A tyrosine on one of the target's helices stood at the centre of the site, offering a binder an aromatic face amid several acidic side chains. The target was the DNA mimic protein DMP19 C-terminal domain-containing protein from Sphingomonadales, and the binder was a helical miniprotein of 73 residues. All structures and outcomes here were in silico predictions of binding, not measurements.

Target sequence: MEKIPCKDCGALILPVTAENTGGICMACKQGIRADIEKSRAYYASLREYDPVQELWKSLVKKSSNEPNLSTLTPEERLYFSVCLLEGEVYNGGFDQYFSNSSGRYYKDAISGLSEIGAYNSLEIAQKASDVFFGKSLPPEDRAERWDIMKKARRWSFLPAKREALIDELDKAFYEDPDNLLDLLTAYAEAHNLTRPFEKKS

Starting binder sequence: SRAEYAIKKYEKFKEKGNSMLLMRFKEAVEAALDGNMDEEDAEKLLKYVEENKEELKEIARQKGMDELEEILS

That tyrosine was Tyr90. In the starting model, binder Lys9 and Arg24 both rested against it and formed salt bridges with target Glu86, while binder Met20 and Leu21 covered target Leu181. Each trial mutated the best design so far, initially this one, and was compared with it.

Trial 1, p.Lys9Ala, truncated the helix 1 lysine that paired with target Glu86 and lay against Tyr90. The variant ranked lower and was set aside. It could not be placed on the target with confidence, perhaps because alanine supplied neither the charge nor the reach of lysine.

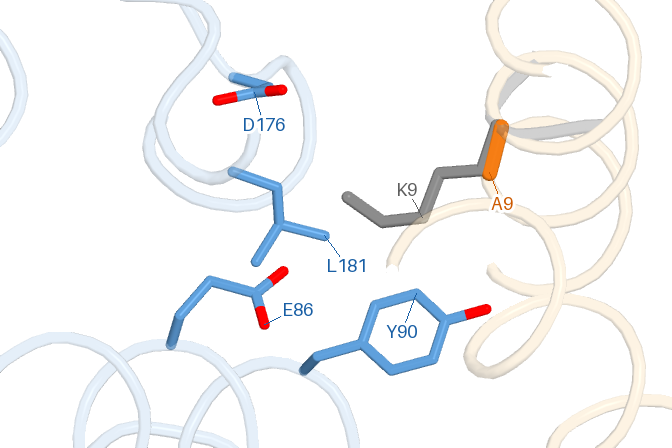
The p.Lys9Ala variant overlaid on the earlier pose near target Glu86, Tyr90, Asp176 and Leu181, with the old side chain gray, the new one orange and target residues blue. Here and below, any dashes link polar atoms that lie close in one sampled model; the text counts only contacts that most of the models share.

Trial 2 introduced p.Lys12Glu/p.Glu27Asp. In helix 1, Lys12 had formed salt bridges with target Asp176 and Asp182 and a hydrogen bond with Asn179; in helix 2, Glu27 had no stable partner. The pair ranked far higher and became the best design so far. The binder shifted, leaving Glu12 without a lasting contact and setting Asp27 against target Tyr90 and Asn91, with a backbone hydrogen bond to the latter. Binder Lys9 switched from Glu86 to Asp176, and Arg2 met target Tyr174. The new seating probably mattered, but neither mutation could be credited separately.

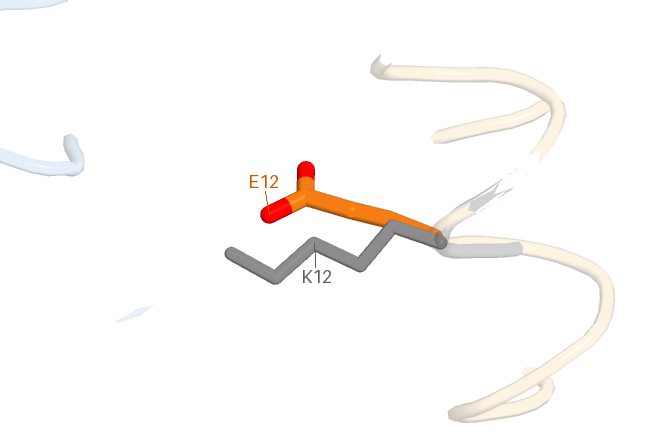
The p.Lys12Glu mutation, with the old binder overlaid on the new pose and no target residue near enough to draw.

In trial 3, p.Glu69Arg reversed the charge of a helix 4 residue that formed a salt bridge with target Arg40. It ranked far lower and was dropped. Arg69 found no steady partner and the pose moved, separating binder Glu30, Leu33 and Glu58 from target Lys3, Leu14 and Tyr43, respectively. Repulsion between the arginines may have contributed.

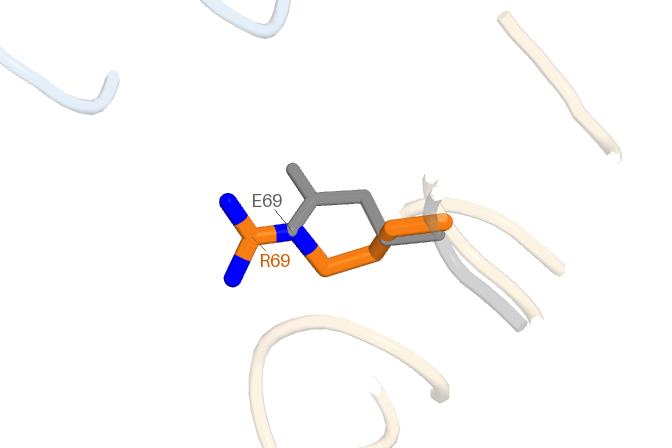
The p.Glu69Arg mutation, with the old binder overlaid on the new pose and no target residue within drawing range.

Trial 4, p.Lys26Leu, replaced a helix 2 lysine lying close to the like charge of target Lys3. This design ranked higher and was carried forward. Leu26 made no persistent target contact, so relief of repulsion was the likeliest explanation. The contacts of binder Glu30, Leu33 and Glu58 disappeared here too, suggesting that their loss alone had not caused the previous result.

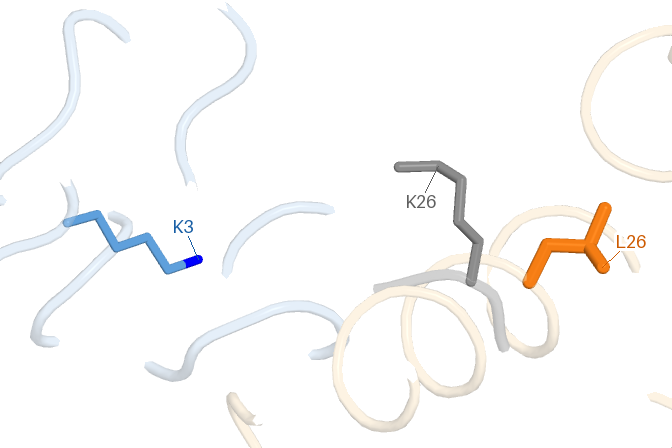
The p.Lys26Leu mutation beside target Lys3.

Trial 5 tested p.Met23Gln in helix 2, where the methionine lay against target Trp56. The result ranked far lower and was not kept. Gln23 had no steady contact, and the binder moved, losing helix 1 packing against target Tyr174, Glu175 and Asp176. A polar amide was presumably a poor substitute for a greasy thioether beside the indole ring.

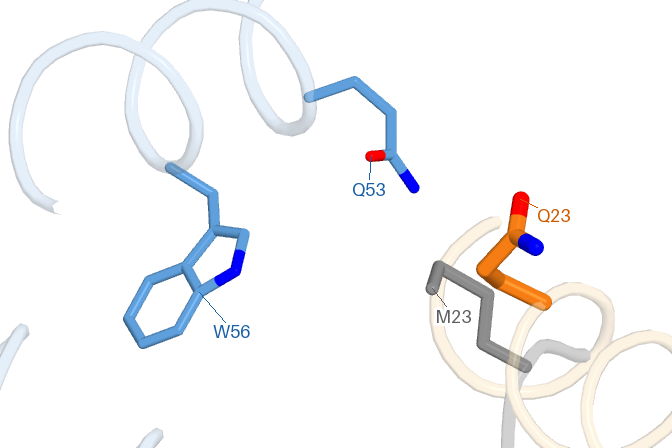
The p.Met23Gln mutation near target Gln53 and Trp56.

Trial 6 made p.Lys9Met, at a lysine that now touched target Tyr90 and Asp176 and formed a salt bridge with the latter. Methionine ranked far lower, so lysine stayed. Met9 still lay on Tyr90 but no longer engaged Asp176, and a new hydrogen bond from binder Arg24 to the backbone of target Cys83 did not compensate. Length without charge appeared insufficient.

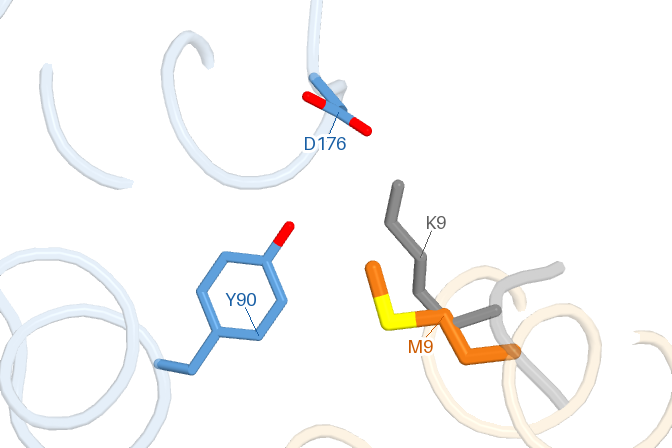
The p.Lys9Met mutation with target Tyr90 and Asp176.

In trial 7, p.Lys9Tyr put an aromatic ring in place of the same lysine between target Tyr90 and Asp176. It ranked far lower and was discarded. Tyr9 packed against Tyr90 and hydrogen-bonded to Asp176, while binder Met20 lost target Trp56 and Asp27 lost Gly87. With the alanine and methionine results, this suggested that the position needed a positive charge, which a neutral hydrogen bond could not replace.

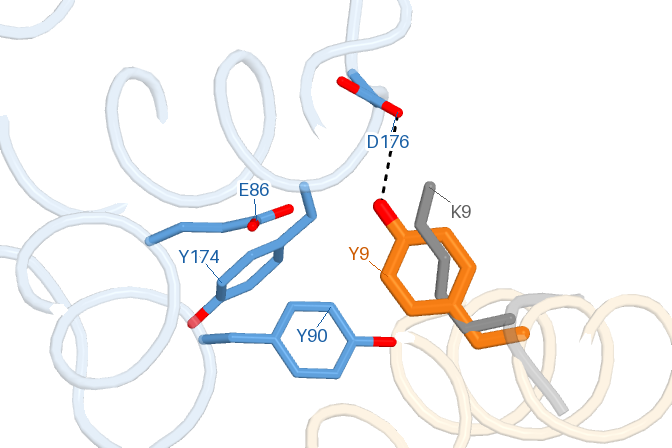
The p.Lys9Tyr mutation among target Glu86, Tyr90, Tyr174 and Asp176.

Trial 8, p.Glu69Ile, changed the helix 4 glutamate, which by then had no stable target partner. The ranking was essentially unchanged, and the mutation was not adopted. Ile69 likewise made no lasting contact. In this background the acid seemed dispensable, so the earlier arginine result may have reflected the added positive charge or the different pose.

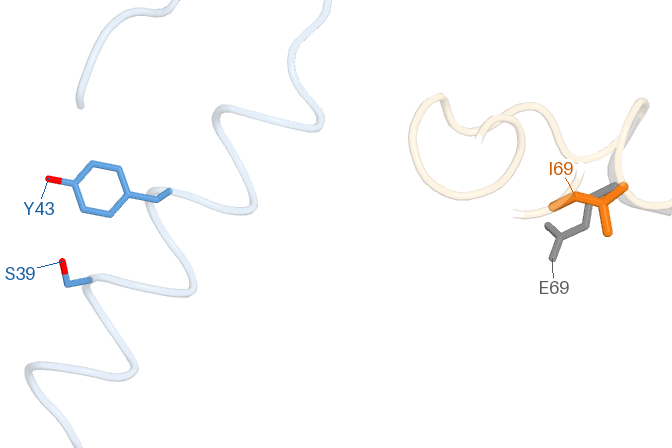
The p.Glu69Ile mutation with target Ser39 and Tyr43.

Trial 9 applied p.Gly64Trp to a loop glycine that only grazed target Arg47. The variant ranked lower and was left behind. Despite its size, Trp64 merely brushed Arg47 and Gln53, although binder Glu30 gained a hydrogen bond to target Asn91. The contacts did not explain the decline; the loop may have depended on glycine's backbone freedom.

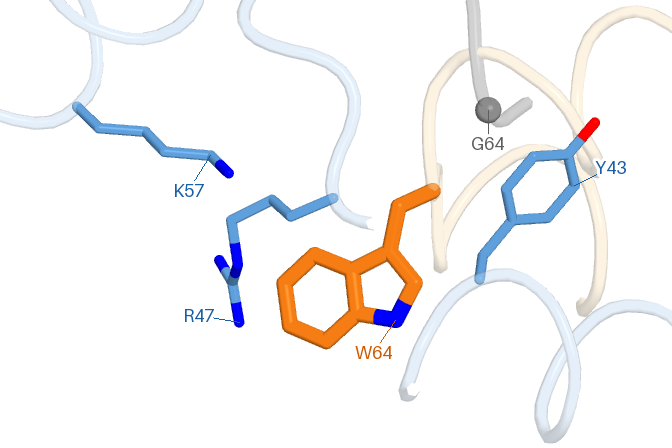
The p.Gly64Trp mutation near target Tyr43, Arg47 and Lys57.

In trial 10, p.Arg24His replaced the helix 2 arginine that stretched across target Glu86, Gly87 and Tyr90 and formed a salt bridge with Glu86. Histidine ranked far lower and was rejected. No reliable pose emerged. Being shorter and mostly neutral, histidine probably could not reproduce arginine's combination of packing and ion pairing.

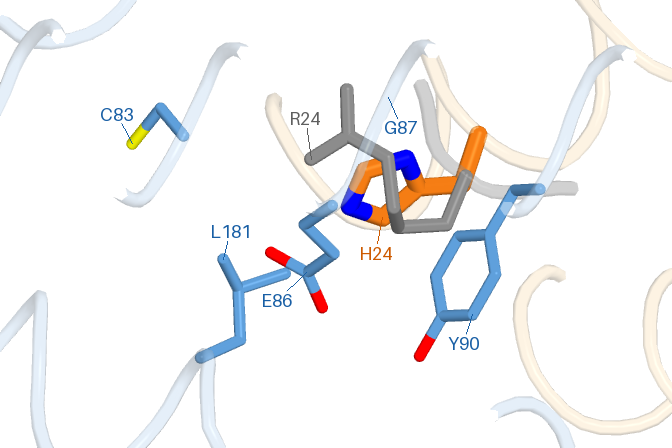
The p.Arg24His mutation among target Cys83, Glu86, Gly87, Tyr90 and Leu181.

Trial 11, p.Asp27Asn, converted to an amide the helix 2 aspartate that sat against target Gly87, Tyr90 and Asn91 and shared a backbone hydrogen bond with Asn91. This ranked far lower, and aspartate was retained. The model gave no trustworthy placement. Since the two residues are nearly the same size, charge or hydrogen-bonding pattern probably mattered, although Asp27 had shown no salt bridge to account for it.

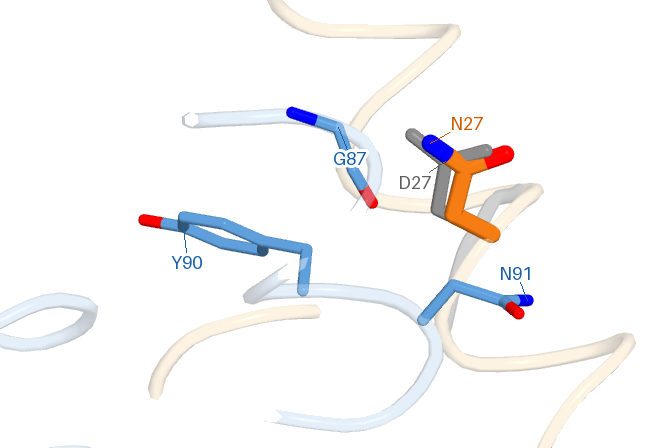
The p.Asp27Asn variant overlaid on the earlier pose beside target Gly87, Tyr90 and Asn91.

Trial 12 combined p.Asp27Pro/p.Glu30Pro in helix 2, where Asp27 contacted target Gly87, Tyr90 and Asn91 and Glu30 skimmed Asn91. The double mutant ranked far lower and went no further. Pro27 scarcely reached Asn91, and Pro30 had no steady contact. In the shifted pose, binder Lys9 lost its packing on target Tyr90 and Asp176, and Met20 left Trp56. Proline lacks the backbone amide hydrogen that a helix uses, so distortion was plausible, though it could not be separated from loss of the aspartate.

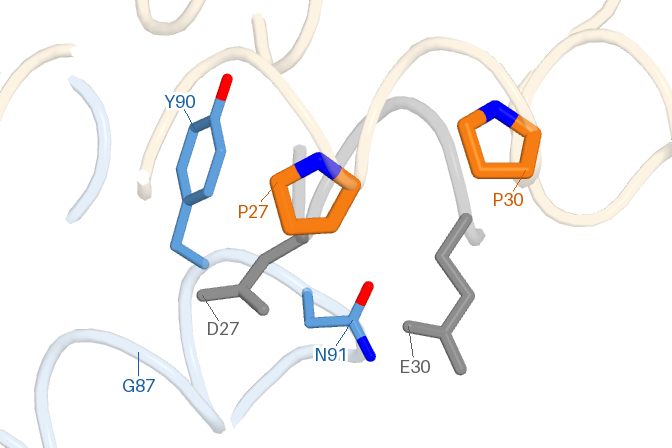
The p.Asp27Pro/p.Glu30Pro mutations with target Gly87, Tyr90 and Asn91.

Trial 13, p.Ala31Ile, enlarged a helix 2 residue in glancing contact with target Asn91. It ranked far lower and was not retained. Ile31 did pack against Asn91, but the binder shifted, and its Lys9, Met20 and Asp27 lost packing on target Asp176, Cys83 and Gly87, respectively. The branched side chain may have wedged the helix out of place.

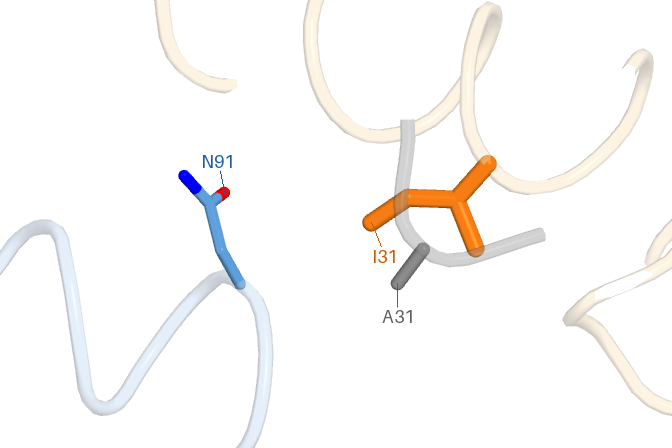
The p.Ala31Ile mutation beside target Asn91.

In trial 14, p.Gln62Tyr changed a helix 3 glutamine that lightly touched target Arg47 and Glu48. Tyrosine ranked higher, giving a new best design so far. Tyr62 settled against target Leu46, with no other contacts gained or lost. Its ring probably added useful hydrophobic packing at the edge of the site.

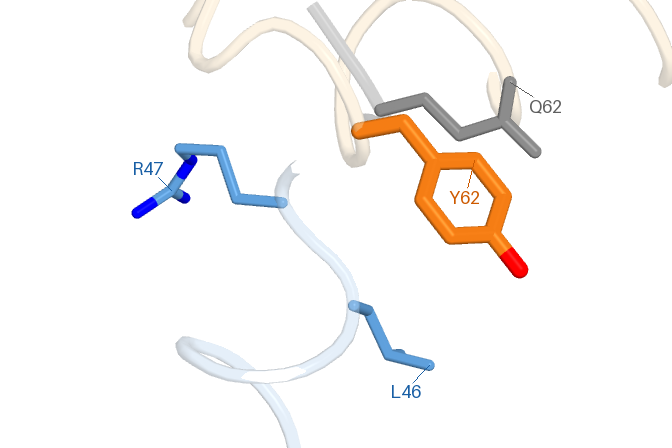
The p.Gln62Tyr mutation with target Leu46 and Arg47.

Trial 15 paired p.Lys9Tyr/p.Leu21Phe. Lys9 had engaged target Tyr90 and Asp176, and Leu21, in helix 2, had rested on Leu181. The combination ranked far lower and was dropped. Both new rings touched Leu181, and Tyr9 also met Tyr90 and hydrogen-bonded to Asp176, but binder Tyr5 lost target Tyr174 and Met20 lost Trp56. Because p.Lys9Tyr alone had already ranked far lower, the missing charge may have sufficed, leaving the effect of Phe21 unresolved.

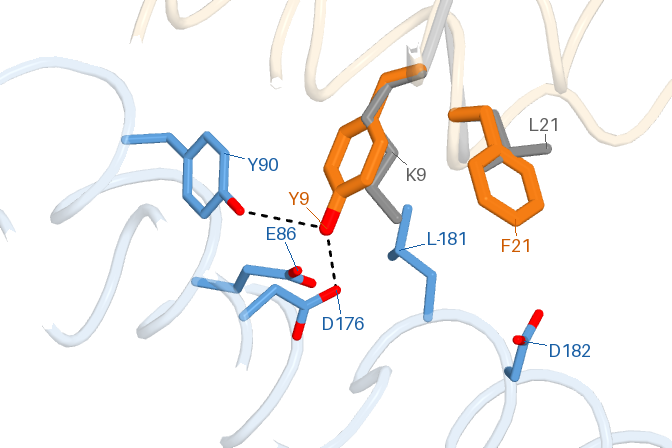
The p.Lys9Tyr/p.Leu21Phe mutations, with the old binder overlaid on the new pose, near target Glu86, Tyr90, Asp176, Leu181 and Asp182.

Trial 16 introduced p.Arg24Gln/p.Tyr62Thr, replacing the arginine that paired with target Glu86 and covered Gly87 and Tyr90, along with the tyrosine on Leu46. This variant ranked far lower and was set aside. Gln24 still touched Glu86 and Tyr90, but with a hydrogen bond instead of the salt bridge. Thr62 only brushed target Tyr43 and Arg47, and binder Met20 lost Trp56. Earlier trials suggested that both the lost charge and the lost ring could have contributed, in unknown proportions.

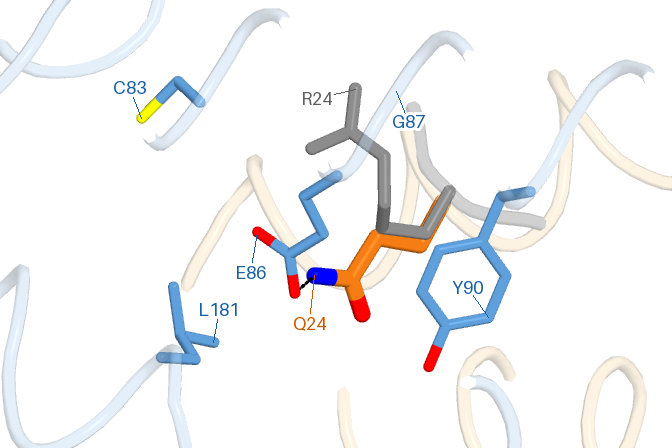
The p.Arg24Gln mutation among target Cys83, Glu86, Gly87, Tyr90 and Leu181.

In trial 17, p.Ala31Asn placed an amide where the alanine now sat snugly against target Asn91. The design ranked far lower, and alanine was kept. Asn31 hydrogen-bonded to Asn91 and binder Lys9 gained a salt bridge with target Glu86, but Lys9 lost its packing on Asp176, Asp27 left Gly87, and Arg2 lost its hydrogen bond to Tyr174. As with isoleucine, extra bulk seemed to disturb neighbouring contacts, regardless of polarity.

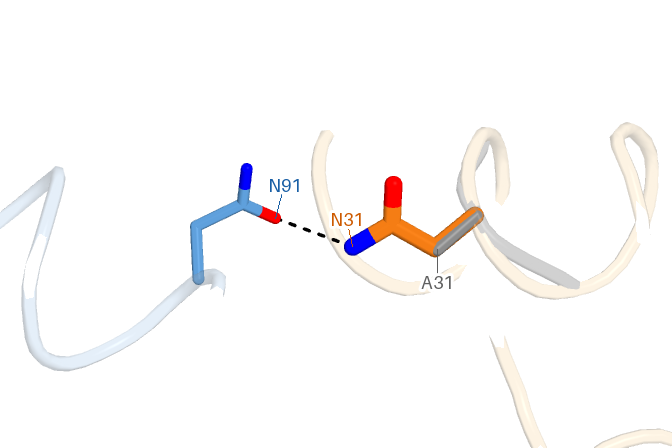
The p.Ala31Asn mutation beside target Asn91, with the old binder overlaid on the new pose.

The best design overall was that of trial 14, carrying p.Lys12Glu/p.Lys26Leu/p.Glu27Asp/p.Gln62Tyr. It ranked far higher than the start, and its interface was predicted with confidence.

Final binder sequence: SRAEYAIKKYEEFKEKGNSMLLMRFLDAVEAALDGNMDEEDAEKLLKYVEENKEELKEIARYKGMDELEEILS

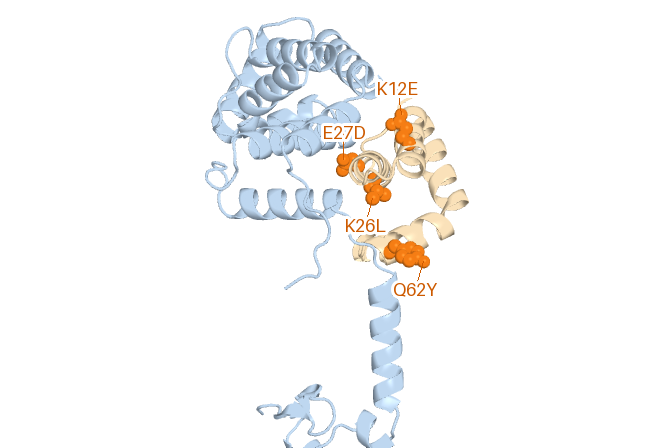
The whole final complex, with the target pale blue, the binder pale orange and side chains differing from the start shown as orange spheres.

For this target, the predictions favored long, positively charged side chains that lay along Tyr90 and reached nearby acids: binder Lys9 to Asp176 and Arg24 to Glu86. They also favored a close approach to target Gly87 and Asn91, with aspartate at binder position 27 and a small alanine at 31. Nonpolar packing completed the modelled interface, with binder Met23 on target Trp56, Tyr62 on Leu46, Leu21 on Leu181, and Met20 among Val52, Trp56, Cys83 and Leu181. Binder Arg2 and Tyr5 against target Tyr174, and salt bridges from Lys16 to Asp182 and Lys63 to Asp50, were present but never tested by mutation.

The predictions disfavored neutral replacements at binder positions 9, 24 and 27, a polar amide at 23, bulk at 31 or in place of Gly64, and paired prolines in helix 2. Positive charge appeared useful only where well placed, and was better avoided facing target Lys3 or Arg40. An added contact was no guarantee of better predicted binding, particularly when it came at the cost of those around Tyr90.